Nanobody designs against an LprI-like protein from Rhodobacterales

The target was a Rhodobacterales protein containing a lysozyme inhibitor LprI-like N-terminal domain. Its sequence, which may cover only one domain, was: MRFVFALMALMGIGVGSAGAQDISFTMAPTQVCLAEAEGAVRFDCIGTAAQYCMSKPSGGSTVGMGFCLGRELGEWDDRLNAAYAELRRVEQLVMDEAERMELRVPDTVLALREMQRAWIRFRDASCAYEFSTWGGGTGGGPANAACLLDLTGRQALRLEDRLQERRR

The starting nanobody (VHH), numbered sequentially rather than by an antibody scheme, was: QVQLQESGGGLVQPGGSLRLSCTASESISSLNTIGWYRQISGKERELVARINGGGGGTDYSDSVKGRFTITRDNTKNTVYLQMNSLKRGDTAVYYCNAMKLVGLRFYDIWGQGTQVTVSS

The site on the target was mostly helical. It included nonpolar residues such as Met65, Leu69, Trp134 and Leu149, the acidic Glu130, and a loop running through Lys56, Pro57 and Gly60. All structures and effects on binding described here were computed predictions, not laboratory measurements.

The first design made the nanobody changes Gly57Val, Arg105Thr and Asp108Asn. Gly57 in CDR2 had grazed target Pro57, while in CDR3 Arg105 had formed a salt bridge with target Glu130 and Asp108 had rested against Trp134. The modelled interaction stayed about the same, so the starting sequence remained the working design. Val57 and Thr105 made no lasting contact, Asn108 still met target Trp134, and nanobody Asn32 gained contact with target Met65. The salt bridge was apparently dispensable here, or its loss was offset.

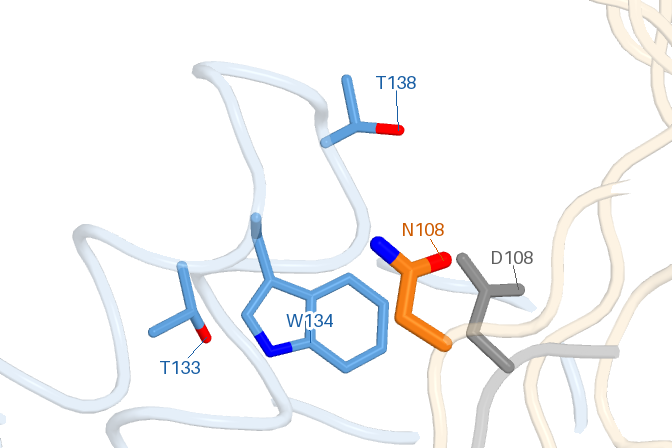
Asp108Asn beside target Thr133, Trp134 and Thr138, with the old side chain gray, the new one orange and target residues blue. Dashes in these pictures mark polar contacts in a single prediction; the text counts only contacts that most of the models share.

Asn32Arg, Leu104Phe and Arg105Tyr came next. Asn32 in CDR1 had lightly touched target Met54, Gly60 and Met65, Leu104 had sat against Ile46, Leu149 and Asp150, and Arg105 had paired with Glu130. The combination was predicted to impair binding and was dropped. No reliable pose emerged, so crowding by the bulkier side chains was only a possibility.

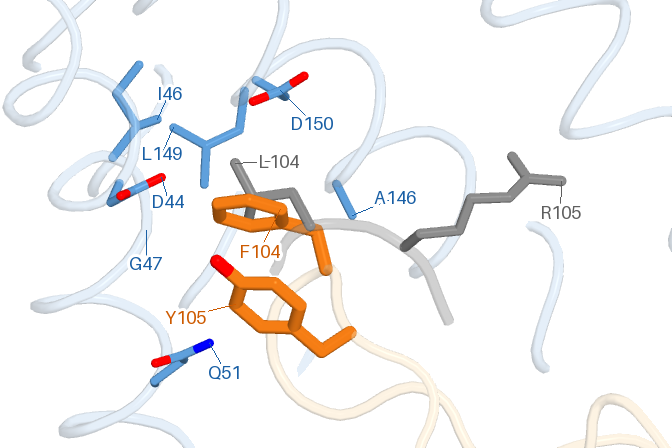
Leu104Phe and Arg105Tyr, with target Ile46, Gln51, Leu149 and Asp150.

Another design combined Thr33Asn, Gly54Asn and Leu101Met. Thr33 had skimmed target Gly60 and Met65, Gly54 had just reached Ser55, and Leu101 in CDR3 had leaned on Gln51. The modelled interaction got stronger, and this became the working design. Asn33 and Asn54 hydrogen-bonded to the target backbone at Gly60 and Ser55 respectively, while the longer, flexible Met101 reached target Met54 as well as Gln51. Either the polar bonds or the wider packing could have helped.

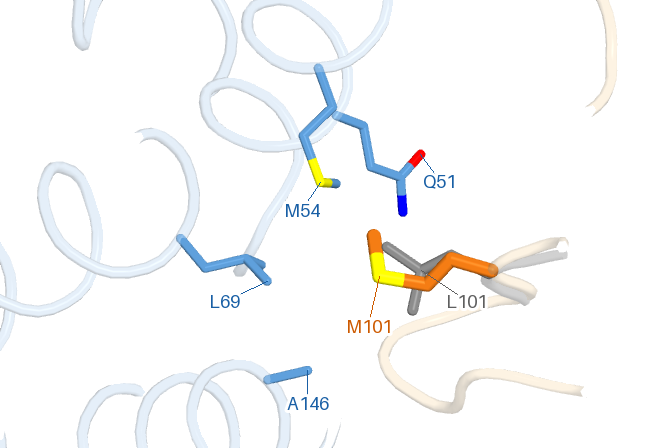
Leu101Met among target Gln51, Met54, Leu69 and Ala146.

Asn52Ile, Gly56Tyr and Arg105Tyr followed. Asn52 in CDR2 had bonded to the backbone of target Pro57 and lain against Pro57 and Gly60, Gly56 had brushed Pro57, and Arg105 had held Glu130. Predicted binding was far weaker, and the changes were discarded. The complex could not be placed with confidence. Bulky groups may have fitted poorly against the target loop, but no single change could be blamed.

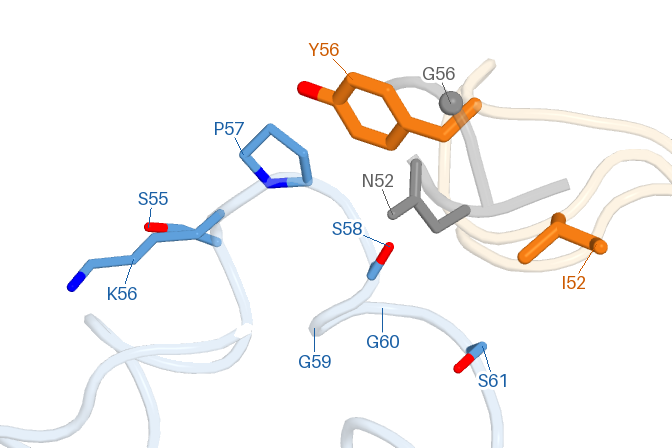
Asn52Ile and Gly56Tyr along target residues Ser55 to Ser61.

Gly103Arg replaced a CDR3 glycine whose backbone had hydrogen-bonded to target Gln51. This change was predicted to improve binding and was carried forward. Arg103 itself found no steady partner. Nanobody Met101 gained contact with target Leu69, while Asn52 lost its bond to target Pro57. CDR3 may have settled differently, though the contacts did not clearly explain the gain.

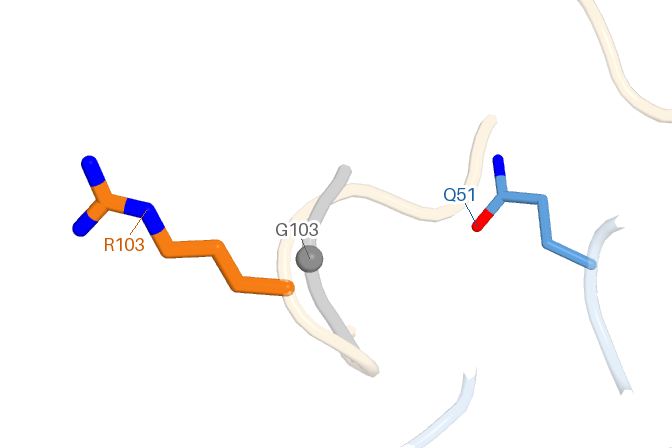
Gly103Arg near target Gln51.

Leu104Val shortened the side chain lying against target Ile46, Ala146, Leu149 and Asp150. It made little difference to predicted binding, and the working design kept leucine. Valine reached the same residues, and the backbone of nanobody Met101 gained a hydrogen bond to target Gln51. A smaller branched aliphatic group seemed sufficient for this patch.

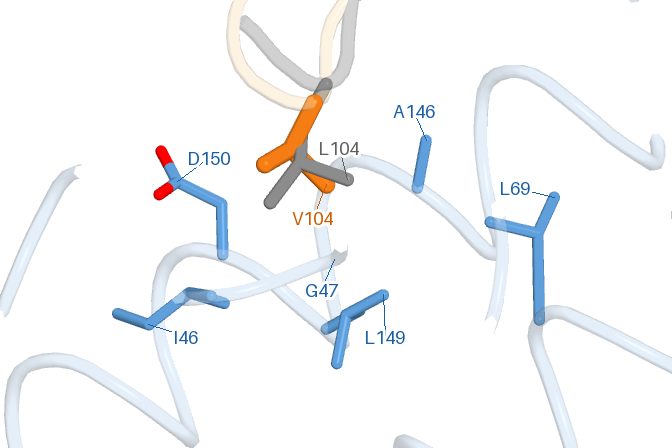
Leu104Val with target Ile46, Ala146, Leu149 and Asp150.

Gly57Ser, Arg105Gly and Phe106Leu were made together. Gly57 had grazed target Ser58, and Arg105 had paired with Glu130. Phe106 in CDR3 had nestled among target Met54, Met65, Leu69, Trp134, Pro142, Ala143 and Ala146. The modelled interaction got much weaker, and the design was set aside. There was no dependable pose to inspect. Losing the ring, losing the salt bridge or loosening CDR3 with glycine might each have contributed.

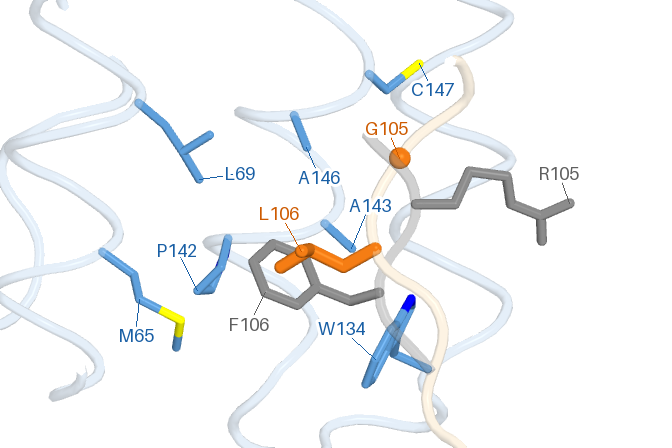
Phe106Leu and Arg105Gly, with target Met65, Leu69, Trp134 and Pro142.

Phe106Ser alone put a small polar group in place of the ring in that nonpolar pocket. It was predicted to impair binding severely and was not kept. Although no trustworthy structure resulted, serine would be expected to leave most of the pocket unfilled.

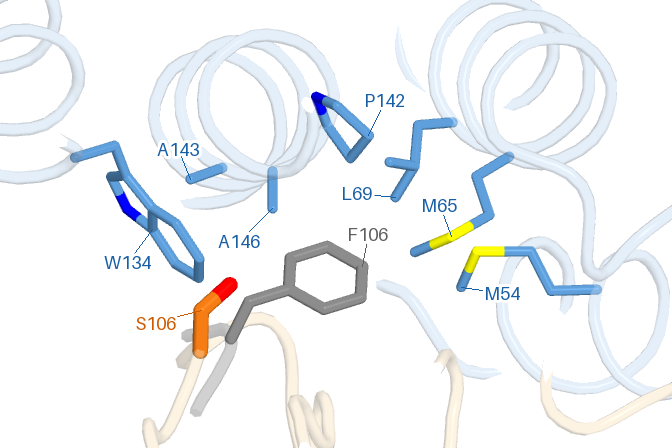
Phe106Ser among target Met54, Met65, Leu69 and Trp134.

Phe106Tyr added a hydroxyl to the ring occupying the same pocket. Predicted binding fell sharply, so phenylalanine stayed. Again the pose was uncertain. The pocket may have lacked room for the hydroxyl, or a hydrogen-bond partner to repay the cost of burying it.

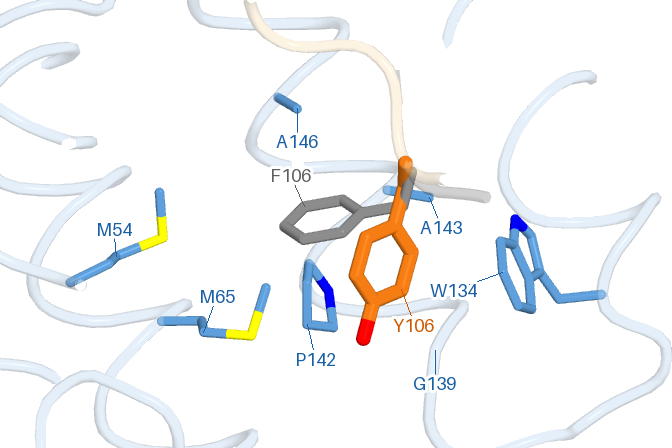
Phe106Tyr among target Met65, Trp134, Gly139 and Pro142.

Asn33Thr restored the original CDR1 residue where asparagine had bonded to the backbone of target Gly60. The modelled interaction was essentially unchanged, and Asn33 was retained. Thr33 only skimmed target Gly60 and Met65. Nanobody Arg50 gained a hydrogen bond to target Thr138, while Asn52 lost its bond to target Lys56 and Met101 its contact with Leu69. The bond from Asn33 thus appeared inessential.

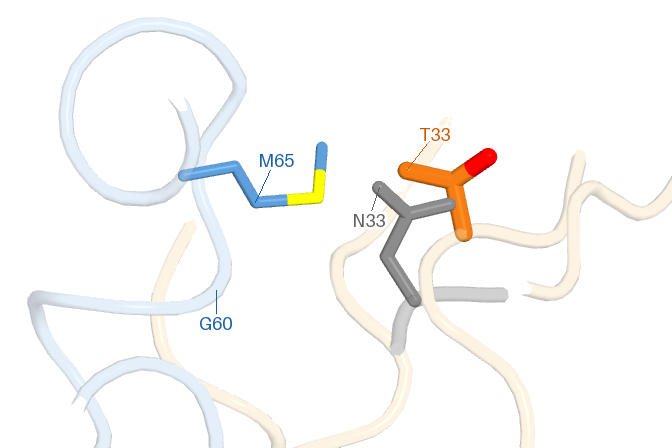
Asn33Thr beside target Gly60 and Met65.

The next design joined Asn32Gln, Asn33Pro and Phe106Ile. Asn32 had lightly touched target Met54, Gly60 and Met65, Asn33 had bonded to Gly60, and Phe106 had filled the nonpolar pocket. The result was a far weaker modelled interaction, and none of the changes was adopted. Gln32 and Pro33 made only glancing contacts. Ile106 kept target Trp134, Pro142 and Ala143 but lost Met54, Met65, Leu69 and Ala146. A partly empty pocket was a likely cause, though the CDR1 changes may have added to it.

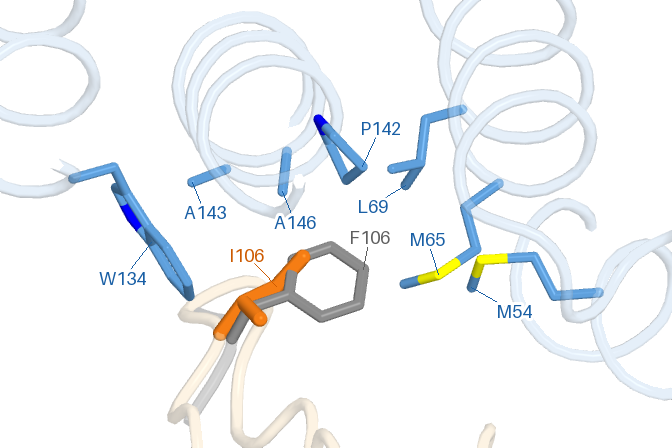
Phe106Ile with target Met65, Trp134, Pro142 and Ala143.

Leu104Phe was then made by itself, where leucine had met target Ile46, Ala146, Leu149 and Asp150. It was predicted to impair binding greatly, and leucine remained. No pose was reliable, but since valine had been tolerated, the aromatic ring was probably too large or poorly shaped for this patch.

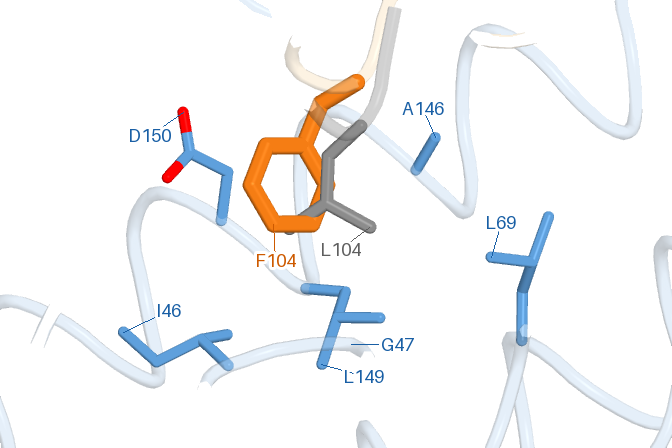
Leu104Phe with target Ile46, Ala146, Leu149 and Asp150.

Asn52Gly, Asn54Gly and Asp108Glu removed two CDR2 side chains and lengthened one in CDR3. Asn52 had bonded to the target backbone at Lys56 and Gly60, Asn54 had rested on Ser55, and Asp108 on Trp134. The modelled interaction grew stronger, making this the working design. Both glycines made only faint contact, Glu108 stayed against target Trp134, and the backbone of Met101 gained a hydrogen bond to target Gln51. A trimmer CDR2 may have let CDR3 seat better, although that could not be separated from any effect of Glu108.

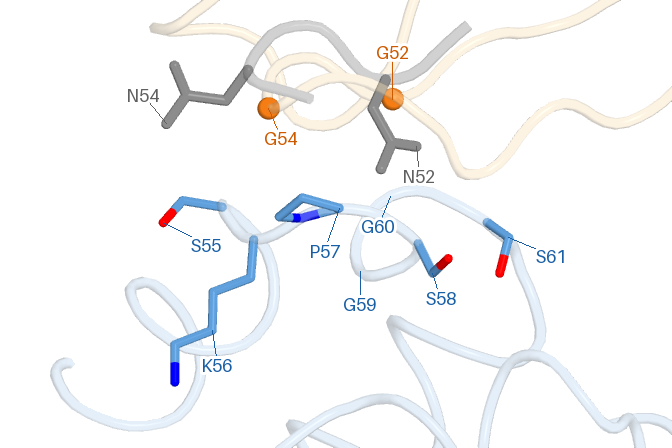
Asn52Gly and Asn54Gly along target residues Ser55 to Ser61.

Gly57His, Leu104Asn and Glu108Val were applied together. Gly57 had brushed target Ser58 and Ser61, Leu104 had covered the patch around Ile46 and Leu149, and Glu108 had touched Trp134. Predicted binding weakened greatly, leaving the working design as it was. Without a credible pose the cause stayed open, but polar asparagine would be an unlikely match for that largely nonpolar patch.

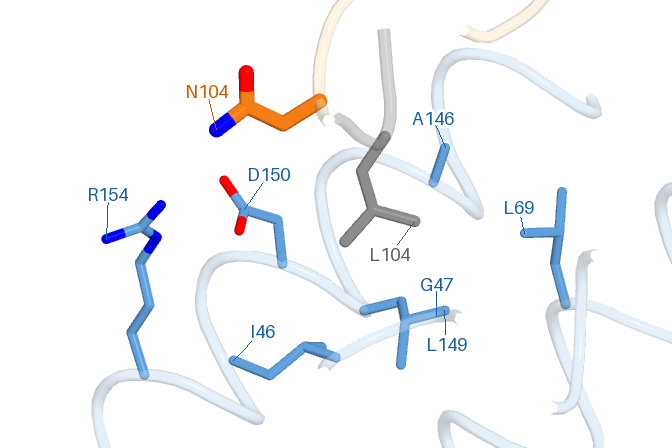
Leu104Asn laid onto the earlier design's pose, with target Ile46, Ala146, Leu149 and Asp150.

Arg50Gln, Gly55Asn and Leu104Phe formed another design. Arg50 in CDR2 had hydrogen-bonded to target Thr62 and Thr138, Gly55 had skimmed Lys56 to Ser58, and Leu104 had occupied its usual patch. The modelled interaction got far weaker, and the changes were rejected. Gln50 lost both bonds, and Asn55 scarcely reached target Pro57. Phe104 kept leucine's contacts and added target Gly47, yet nanobody Asn32 and Met101 lost their bonds to target Gln51. The ring may have displaced its neighbours, and losing Arg50 may also have mattered.

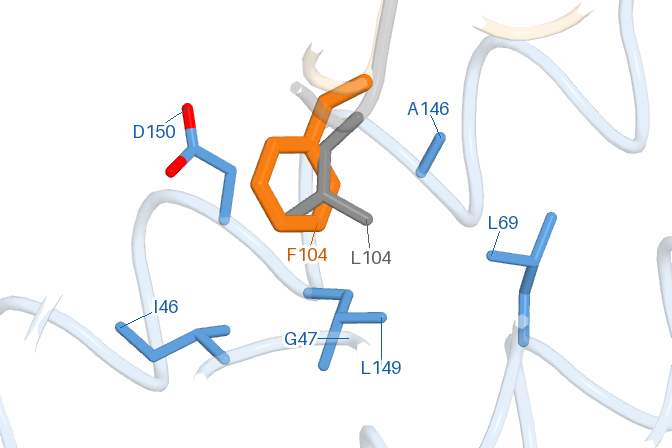
Leu104Phe with target Ile46, Gly47, Ala146, Leu149 and Asp150.

The best design overall carried Thr33Asn, Asn52Gly, Leu101Met, Gly103Arg and Asp108Glu. Its predicted binding was far stronger than that of the starting nanobody, and its interface was modelled with moderate confidence. Its sequence was: QVQLQESGGGLVQPGGSLRLSCTASESISSLNNIGWYRQISGKERELVARIGGGGGGTDYSDSVKGRFTITRDNTKNTVYLQMNSLKRGDTAVYYCNAMKMVRLRFYEIWGQGTQVTVSS

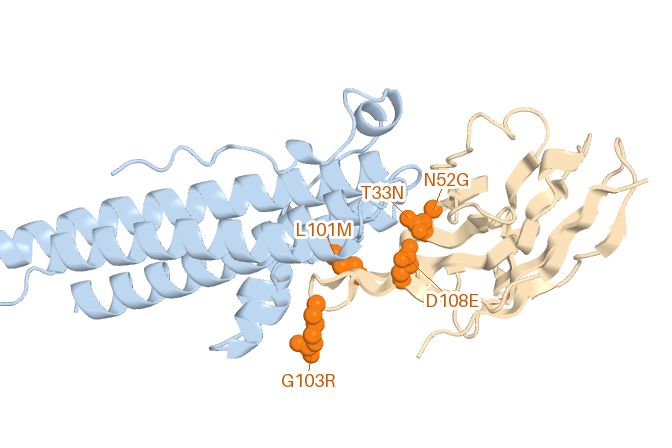
The whole final complex, with the target pale blue, the nanobody pale orange and side chains that differ from the start as orange spheres.

The predictions favored a binder anchored through CDR3, with phenylalanine at 106 in the pocket lined by target Met65, Leu69 and Trp134, and leucine or valine at 104 against target Ile46 and Leu149. Around these, nanobody Met99 and Met101 supplied flexible nonpolar packing, Arg50 bonded to target Thr62 and Thr138, and Asn32 and the Met101 backbone bonded to target Gln51, though none of these was tested alone. Arginine at 103 helped without a steady contact, and glycines at 52 and 54 were favored together with Glu108. The Asn33 hydrogen bond and Arg105 salt bridge appeared more negotiable. The predictions argued against serine or tyrosine at 106 and phenylalanine at 104. From combined changes only, they also disfavored leucine or isoleucine at 106, asparagine at 104, and bulky groups at 52 and 56.